# Designing a nanobody against a YdhG-like domain-containing protein

The target, a YdhG-like domain-containing protein from Bacteroidota: MERTKPESTDQYIAGYPDDVQKLLSQIRAAIRKAAPDAEEVISYGIPAFHYKGYYLIYFAGYKNHVSVYPAPRENVEFKEQLSLYKGGKGTVQFPIDKPLPLTLITRIVKFRMKENEARADKKKK

The starting nanobody, numbered sequentially along its chain: EVQLVESGGGLVQAGGFLRLSCELRGSTFEDYFMAWFRQAPGKEREFVAGMLFFGSLAEFVKGRFTISRDNAKSTVYLQMSSLKPEDTAIYFCARIDADYKITDLDRADYWGRGTQVTVSS

In silico complex, binder last:
Amino acid sequence: MERTKPESTDQYIAGYPDDVQKLLSQIRAAIRKAAPDAEEVISYGIPAFHYKGYYLIYFAGYKNHVSVYPAPRENVEFKEQLSLYKGGKGTVQFPIDKPLPLTLITRIVKFRMKENEARADKKKK
Amino acid sequence: EVQLVESGGGLVQAGGFLRLSCELRGSTFEDYFMAWFRQAPGKEREFVAGMLFFGSLAEFVKGRFTISRDNAKSTVYLQMSSLKPEDTAIYFCARIDADYKITDLDRADYWGRGTQVTVSS
Repeated sequence: MERTKPESTDQYIAGYPDDVQKLLSQIRAAIRKAAPDAEEVISYGIPAFHYKGYYLIYFAGYKNHVSVYPAPRENVEFKEQLSLYKGGKGTVQFPIDKPLPLTLITRIVKFRMKENEARADKKKK
Repeated sequence: EVQLVESGGGLVQAGGFLRLSCELRGSTFEDYFMAWFRQAPGKEREFVAGMLFFGSLAEFVKGRFTISRDNAKSTVYLQMSSLKPEDTAIYFCARIDADYKITDLDRADYWGRGTQVTVSS
């Protein structure tokens, strides 16, 4: 394989145009603020965070949008707000020409933290 | 209805090449990690290659296979060269589930029906 995967989130973000870099940096900051104990890594060739022994969230840039994974589209607390955005099962597309819904992103991260905590607690017991 | 449609398999001599295609229908495509697995008769299904932005290859195919995708056509490809008889298998396309608590390359929510690759010596 001739292509080089990014080795860090900084390297990943630096590969985008300035407007996308700003959005990706906003997502990264929101995740770090919500989950300061999460470990930042590269997985699938994109930035990811680990929390409590499980993957917490991924994010990525595209030509016309940025995304976070997973998007809990089937969860009643998120279903209505996520329906405003394109995407499929577990995905969501935030247009690059509009401000990010950082409160929604933060809510997703905190929801995922609780899921990881519950999963980690079950393994201890 | 979400469907994965593989094509491009066939019979080829050792040292030959094939290009497999897999089209995802009924779903967004760009945001999904797409993967190829293979299974010989009586064996466990094993990972061959996967891709979101960059390709990841199983060690046993590095240098011989290349994975690529065309998001406009909702299609992922597996270019196979220097084929060996031990590459004989049914090759399956998979879309990796992004909506579960553990996001792992081995976790598929949709599978294709597979395409047969037979490499004769």

All structures and binding outcomes here were computed, not measured.

## Trial 1: G55->A and K101->S

With G55->A in CDR2 and K101->S in CDR3, the predicted interface was likely better than that of the starting design. G55 had made no consistent contact, while alanine grazed the target's K5. K101 had brushed the target's Y54, R112 and R119, whereas serine settled against its Y55. Removing a positive charge near arginines may have helped, though neither replacement was tested alone. Both were carried forward.

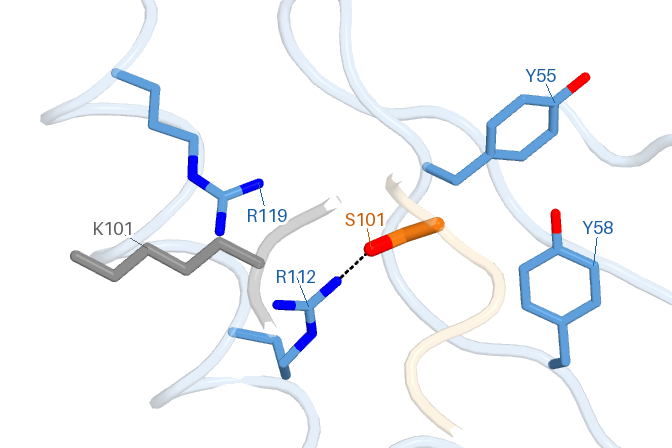
K101->S near the target's Y55, Y58, R112 and R119, with the old side chain gray, the new one orange and target residues blue. The close-ups each come from a single predicted structure, whose polar contacts are dashed; the discussion ignores those that don't recur across predictions.

## Trial 2: Y32->F and F54->L

Predicted affinity fell far below that of the best design so far with Y32->F in CDR1 and F54->L in CDR2. No reliable binding pose emerged. Y32 had rested on the target's T91 and hydrogen-bonded to its K89 backbone, using a hydroxyl that phenylalanine lacks. F54 had covered the target's R3 through P6 and G45. Either change could have been responsible.

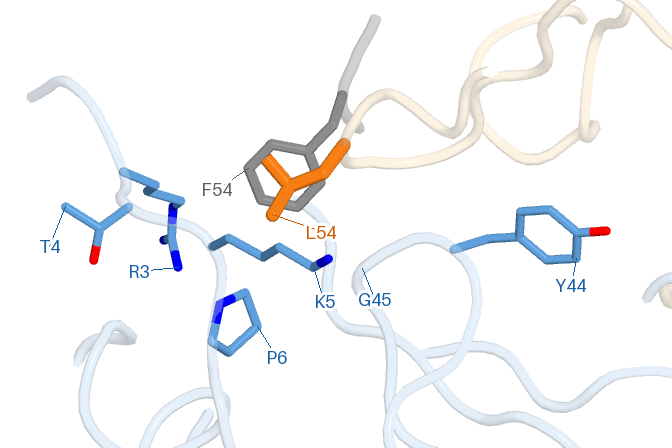
F54->L beside the target's R3 through P6, Y44 and G45.

## Trial 3: I102->P

The computed affinity of the I102->P variant came out about even with the best design so far. In CDR3, isoleucine had no steady partner, while proline lay against the target's Y58 and Y69. Proline often pairs well with aromatic rings, but these contacts brought no clear gain, and I102 stayed.

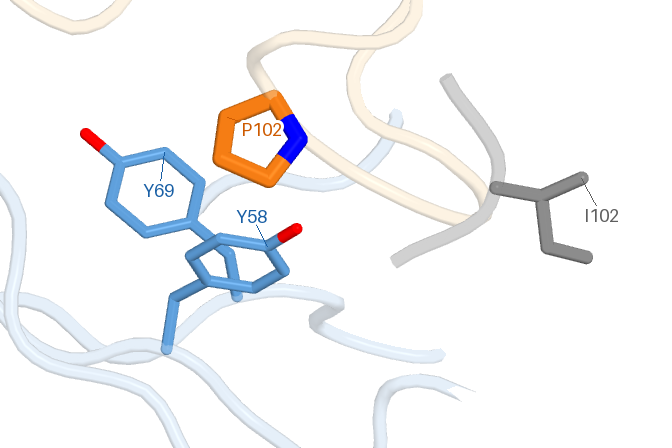
I102->P with the target's Y58 and Y69.

## Trial 4: T103->L

The T103->L variant was expected to bind on par with the best design so far. This CDR3 threonine had leaned on the target's Y44, and leucine kept that contact while also reaching S43. The position apparently had room for a larger, greasier side chain without rewarding it. T103 was kept.

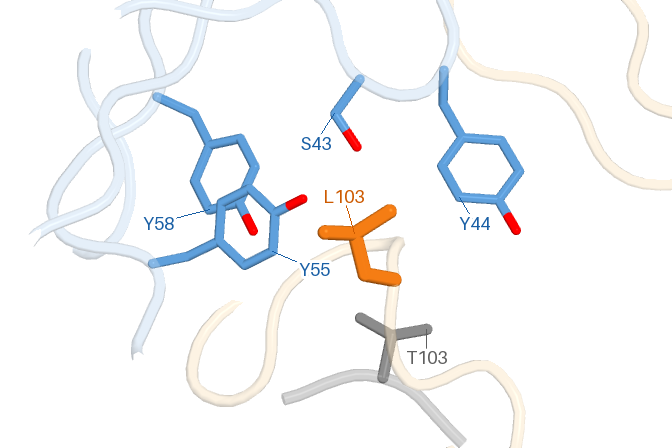
T103->L near the target's S43, Y44, Y55 and Y58.

## Trial 5: D109->Y

The modelled interface for D109->Y was far worse than that of the best design so far, and its pose was uncertain. D109, in CDR3, had only grazed the target's K89, which hardly explains so large a drop. Its negative charge may have mattered near that lysine, or the bulky ring may have disturbed the loop.

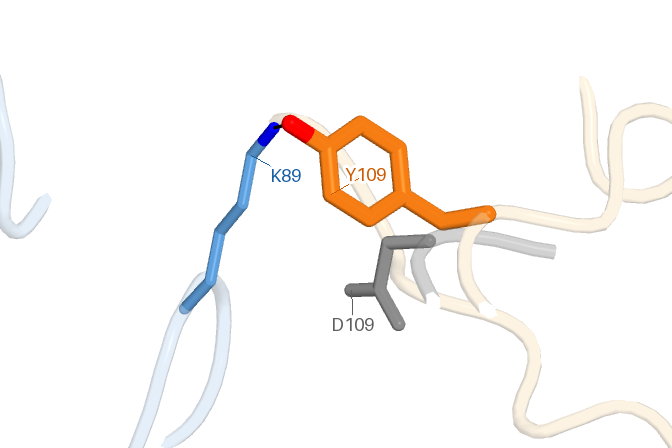
D109->Y and the target's K89.

## Trial 6: F54->Q

With F54->Q, predicted affinity diminished relative to the best design so far. Glutamine hydrogen-bonded to the backbone of the target's R3 and T4 and touched K5, Y44 and G45, but lost phenylalanine's contact with P6. The new bonds apparently did not make up for a broad, nonpolar face against this loop.

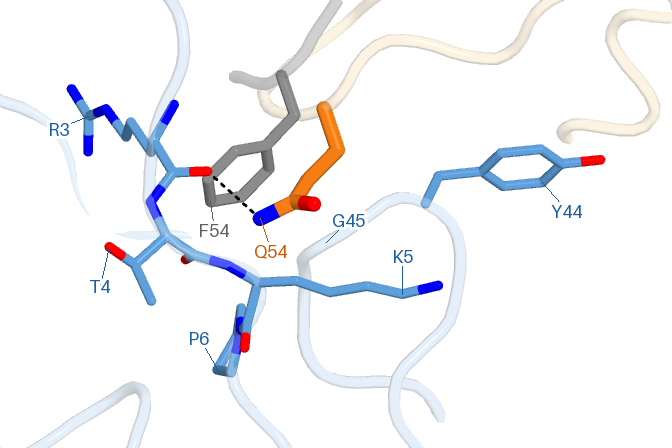
F54->Q among the target's R3 through P6, Y44 and G45.

## Trial 7: L52->I and F54->H

In predicted affinity, the variant carrying L52->I and F54->H in CDR2 came out behind the best design so far. Isoleucine met the target's I46 just as leucine had. Histidine kept most of phenylalanine's partners, traded the target's T4 for E2 and hydrogen-bonded to the R3 backbone. Its smaller, more polar ring is a plausible cause, though L52->I may have contributed.

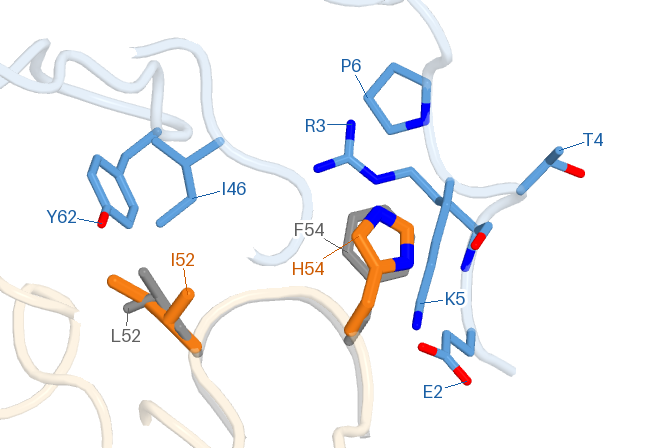
L52->I and F54->H with the target's E2 through P6, I46 and Y62.

## Trial 8: F54->L

F54->L alone was predicted to bind more weakly than the best design so far. Leucine still touched the target's R3, T4, K5 and G45 but missed P6, suggesting that hydrophobicity without a flat ring was not enough. The loss was milder than in trial 2, which implicates Y32->F in that larger drop.

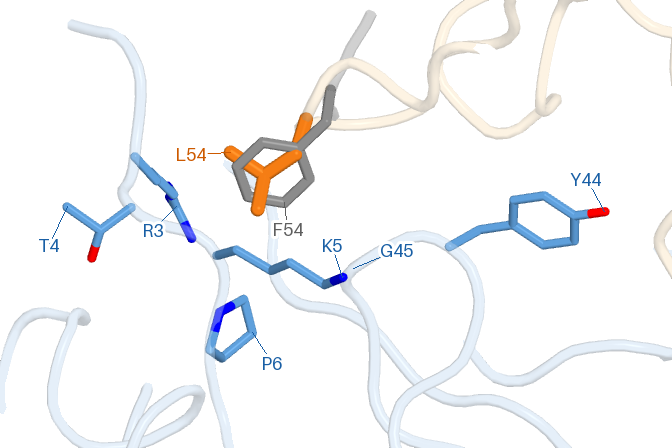
F54->L against the target's R3 through P6, Y44 and G45.

## Trial 9: D31->Y

The predicted interface for D31->Y was much poorer than that of the best design so far, with no dependable pose. In CDR1, D31 had hydrogen-bonded to the target's H65, Y69 and Q93 while nestling against Y62 and T91. Tyrosine was probably too large for this polar site and could not stand in for the carboxylate.

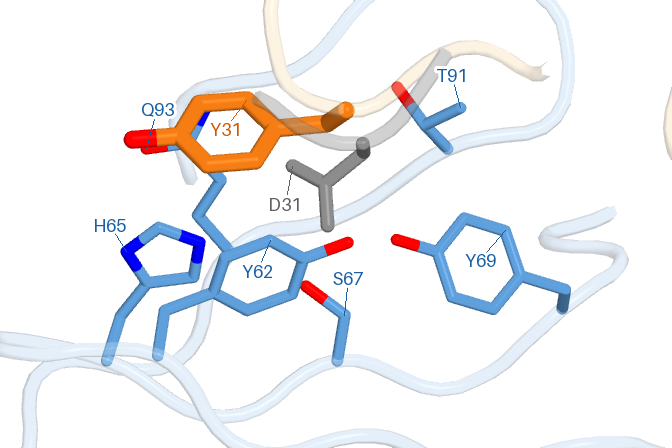
D31->Y amid the target's Y62, H65, S67, Y69, T91 and Q93.

## Trial 10: F53->I

F53->I improved predicted affinity over the best design so far. In CDR2, phenylalanine had sat against the target's I46, A60 and Y62. Isoleucine kept I46 and Y62 and exchanged A60 for Y12. A compact, branched side chain may fit this hydrophobic patch better than a ring. The replacement was carried forward.

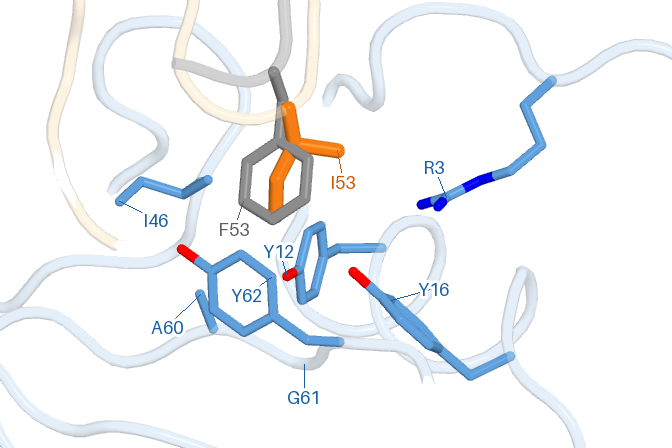
F53->I with the target's Y12, I46, A60, Y62 and nearby residues.

## Trial 11: F33->H and I53->F

The computed affinity of the variant with F33->H and I53->F came out far behind the best design so far, and no convincing pose was found. I53->F merely restored a residue that had supported a pose before, so F33->H was the likelier cause. F33, in CDR1, had pressed against the target's Y44, a contact that probably needs a more hydrophobic ring than histidine's.

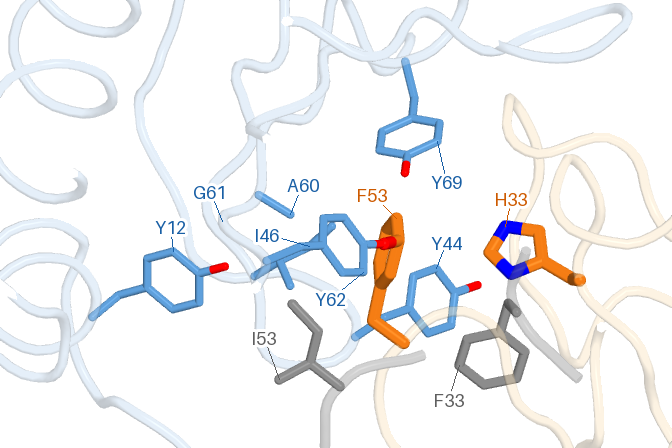
F33->H and I53->F near the target's Y12, Y44, I46 and Y62.

## Trial 12: I102->P

I102->P, now alongside I53, was expected to bind more strongly than the best design so far. Isoleucine and proline both contacted the target's Y58 and Y69, and the binder's D31 lost hydrogen bonds to the target's S67 and Y69, so the contacts do not explain the gain. Proline may have stiffened CDR3, though its neutral showing in trial 3 suggests that context mattered. It was carried forward.

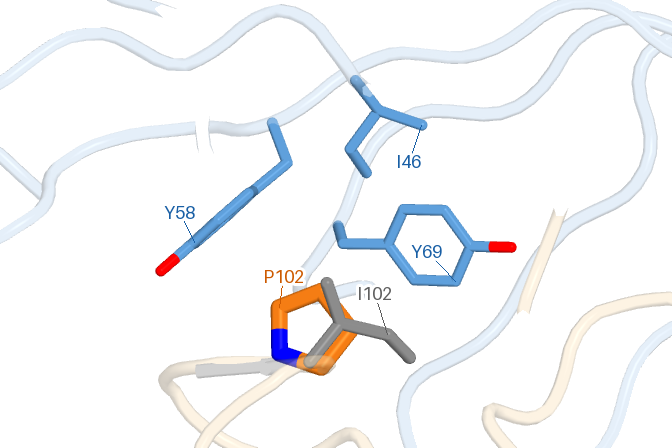
I102->P beside the target's I46, Y58 and Y69.

## Trial 13: I53->Y and T103->L

With I53->Y and T103->L, the modelled interface was far worse than that of the best design so far and lacked a trustworthy pose. Tyrosine may have crowded the target's Y12, I46 and Y62, where isoleucine had fitted. T103->L had been tolerated earlier, but threonine now hydrogen-bonded to the target's S43, which leucine's side chain cannot do. The blame could not be assigned to either alone.

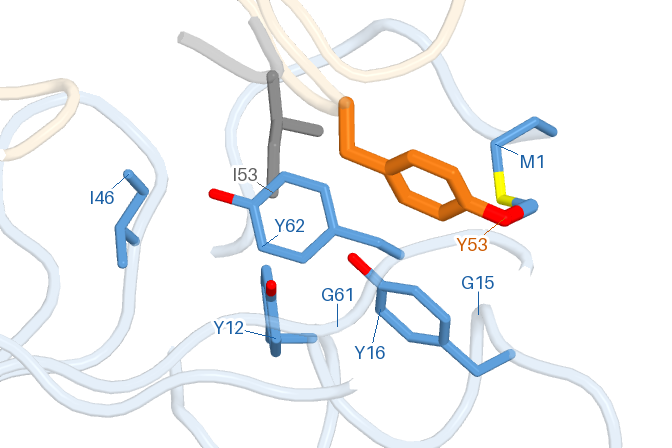
I53->Y with the target's Y12, Y16, I46, Y62 and neighboring residues.

## Trial 14: F54->Y and S101->L

Predicted affinity dropped below that of the best design so far with F54->Y and S101->L. Tyrosine kept all of phenylalanine's partners. Leucine, however, gave up serine's hydrogen bond to the target's Y58 and only skimmed that residue. The binder's D99 also lost its packing against the target's K89 and its bond to the G90 backbone, while the binder's S56 left Y44. This points toward S101->L without isolating it.

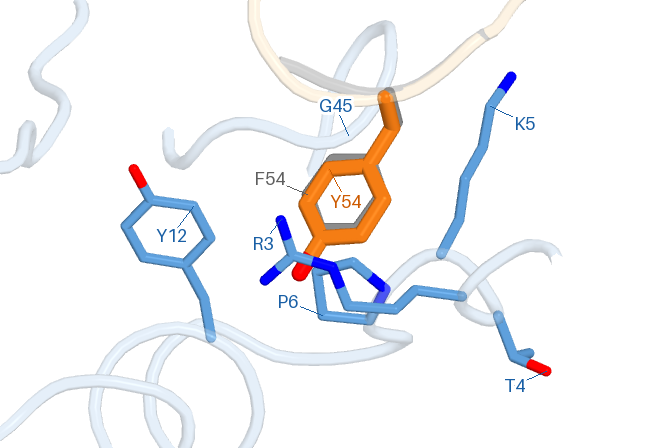
F54->Y against the target's R3 through P6, Y12 and G45.

## Trial 15: A98->G

In computed affinity, A98->G trailed the best design so far by a wide margin. This CDR3 alanine had rested on the target's G90, whereas glycine only brushed P70 and G90. The binder's D97 gained packing against the target's K89, but I53, S56 and L105 lost contacts with the target's Y12, K5 and Y44, respectively. Losing the methyl group may have loosened the loop and shifted the whole binder.

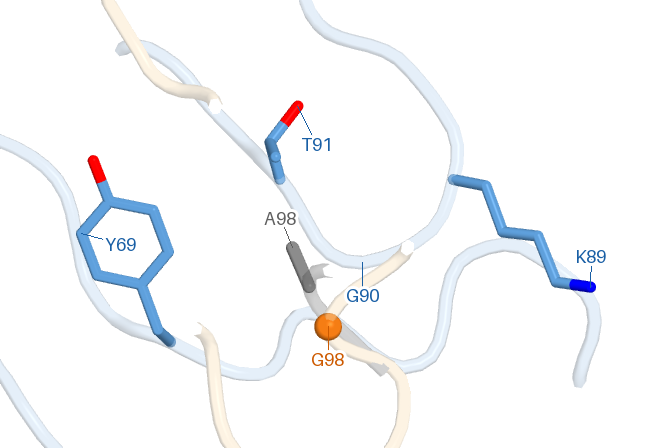
A98->G near the target's Y69, K89, G90 and T91.

## Trial 16: D31->W

The D31->W variant was predicted to bind far more weakly than the best design so far, and could not be placed with confidence. Aspartate's side chain had hydrogen-bonded to the target's H65 and Q93. As with tyrosine, a large ring presumably crowded the site and broke that network.

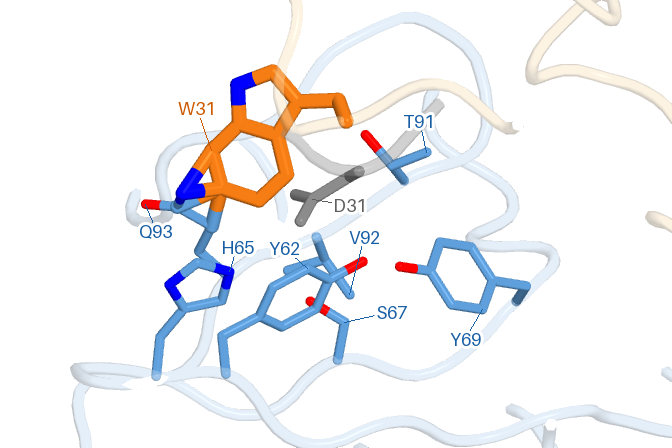
D31->W among the target's Y62, H65, S67, Y69 and T91 through Q93.

## Trial 17: D109->E

The predicted interface for D109->E was about equal to that of the best design so far. The longer glutamate formed a salt bridge with the target's K89, but the binder's D97 lost its own, so one acid apparently displaced another. New contacts from the binder's D31 to the target's S67, and from Y100 to R112, brought no clear gain. D109 stayed.

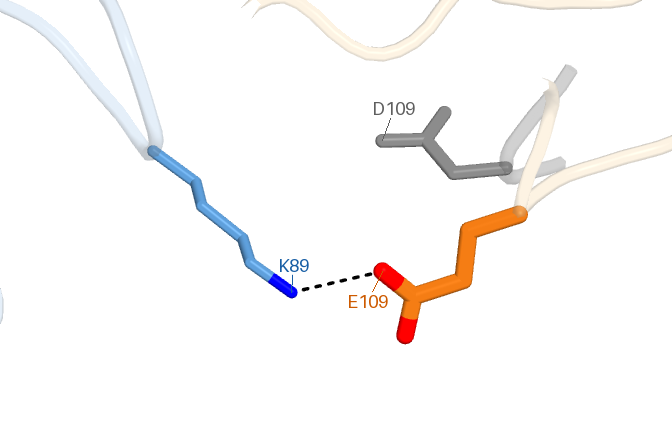
D109->E and the target's K89.

## What this target wants from a binder

The best design overall combined G55->A, F53->I, K101->S and I102->P. It had a confidently modelled interface and was predicted to bind far better than the start.

Its sequence: EVQLVESGGGLVQAGGFLRLSCELRGSTFEDYFMAWFRQAPGKEREFVAGMLIFASLAEFVKGRFTISRDNAKSTVYLQMSSLKPEDTAIYFCARIDADYSPTDLDRADYWGRGTQVTVSS

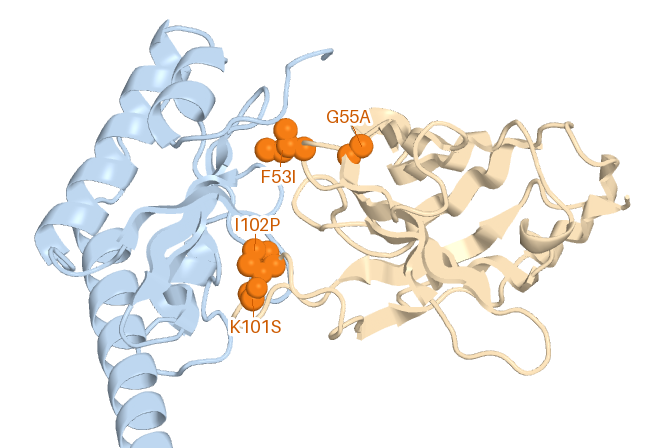
The final complex, with the target pale blue, the binder pale orange and side chains that differ from the start as orange spheres.

In CDR1, the predictions favor a small acid at D31 for the target's H65 and Q93, a hydroxyl at Y32 for its K89 backbone, and a hydrophobic ring at F33 against its Y44. In CDR2, they favor branched I53 among the target's Y12, I46 and Y62, and a flat aromatic at F54 across its R3 through P6.

In CDR3, they favor A98's methyl against the target's G90, small polar S101 at its Y58, and P102 against its Y58 and Y69. The binder's D97 and D99 pair with the target's K89, and either acid was tolerated at binder position 109.

The predictions argue against bulky rings at binder positions 31 and 109, glycine at 98, histidine at 33, and glutamine or leucine at 54. An added hydrogen bond or salt bridge was not enough to improve predicted binding when it displaced an existing contact.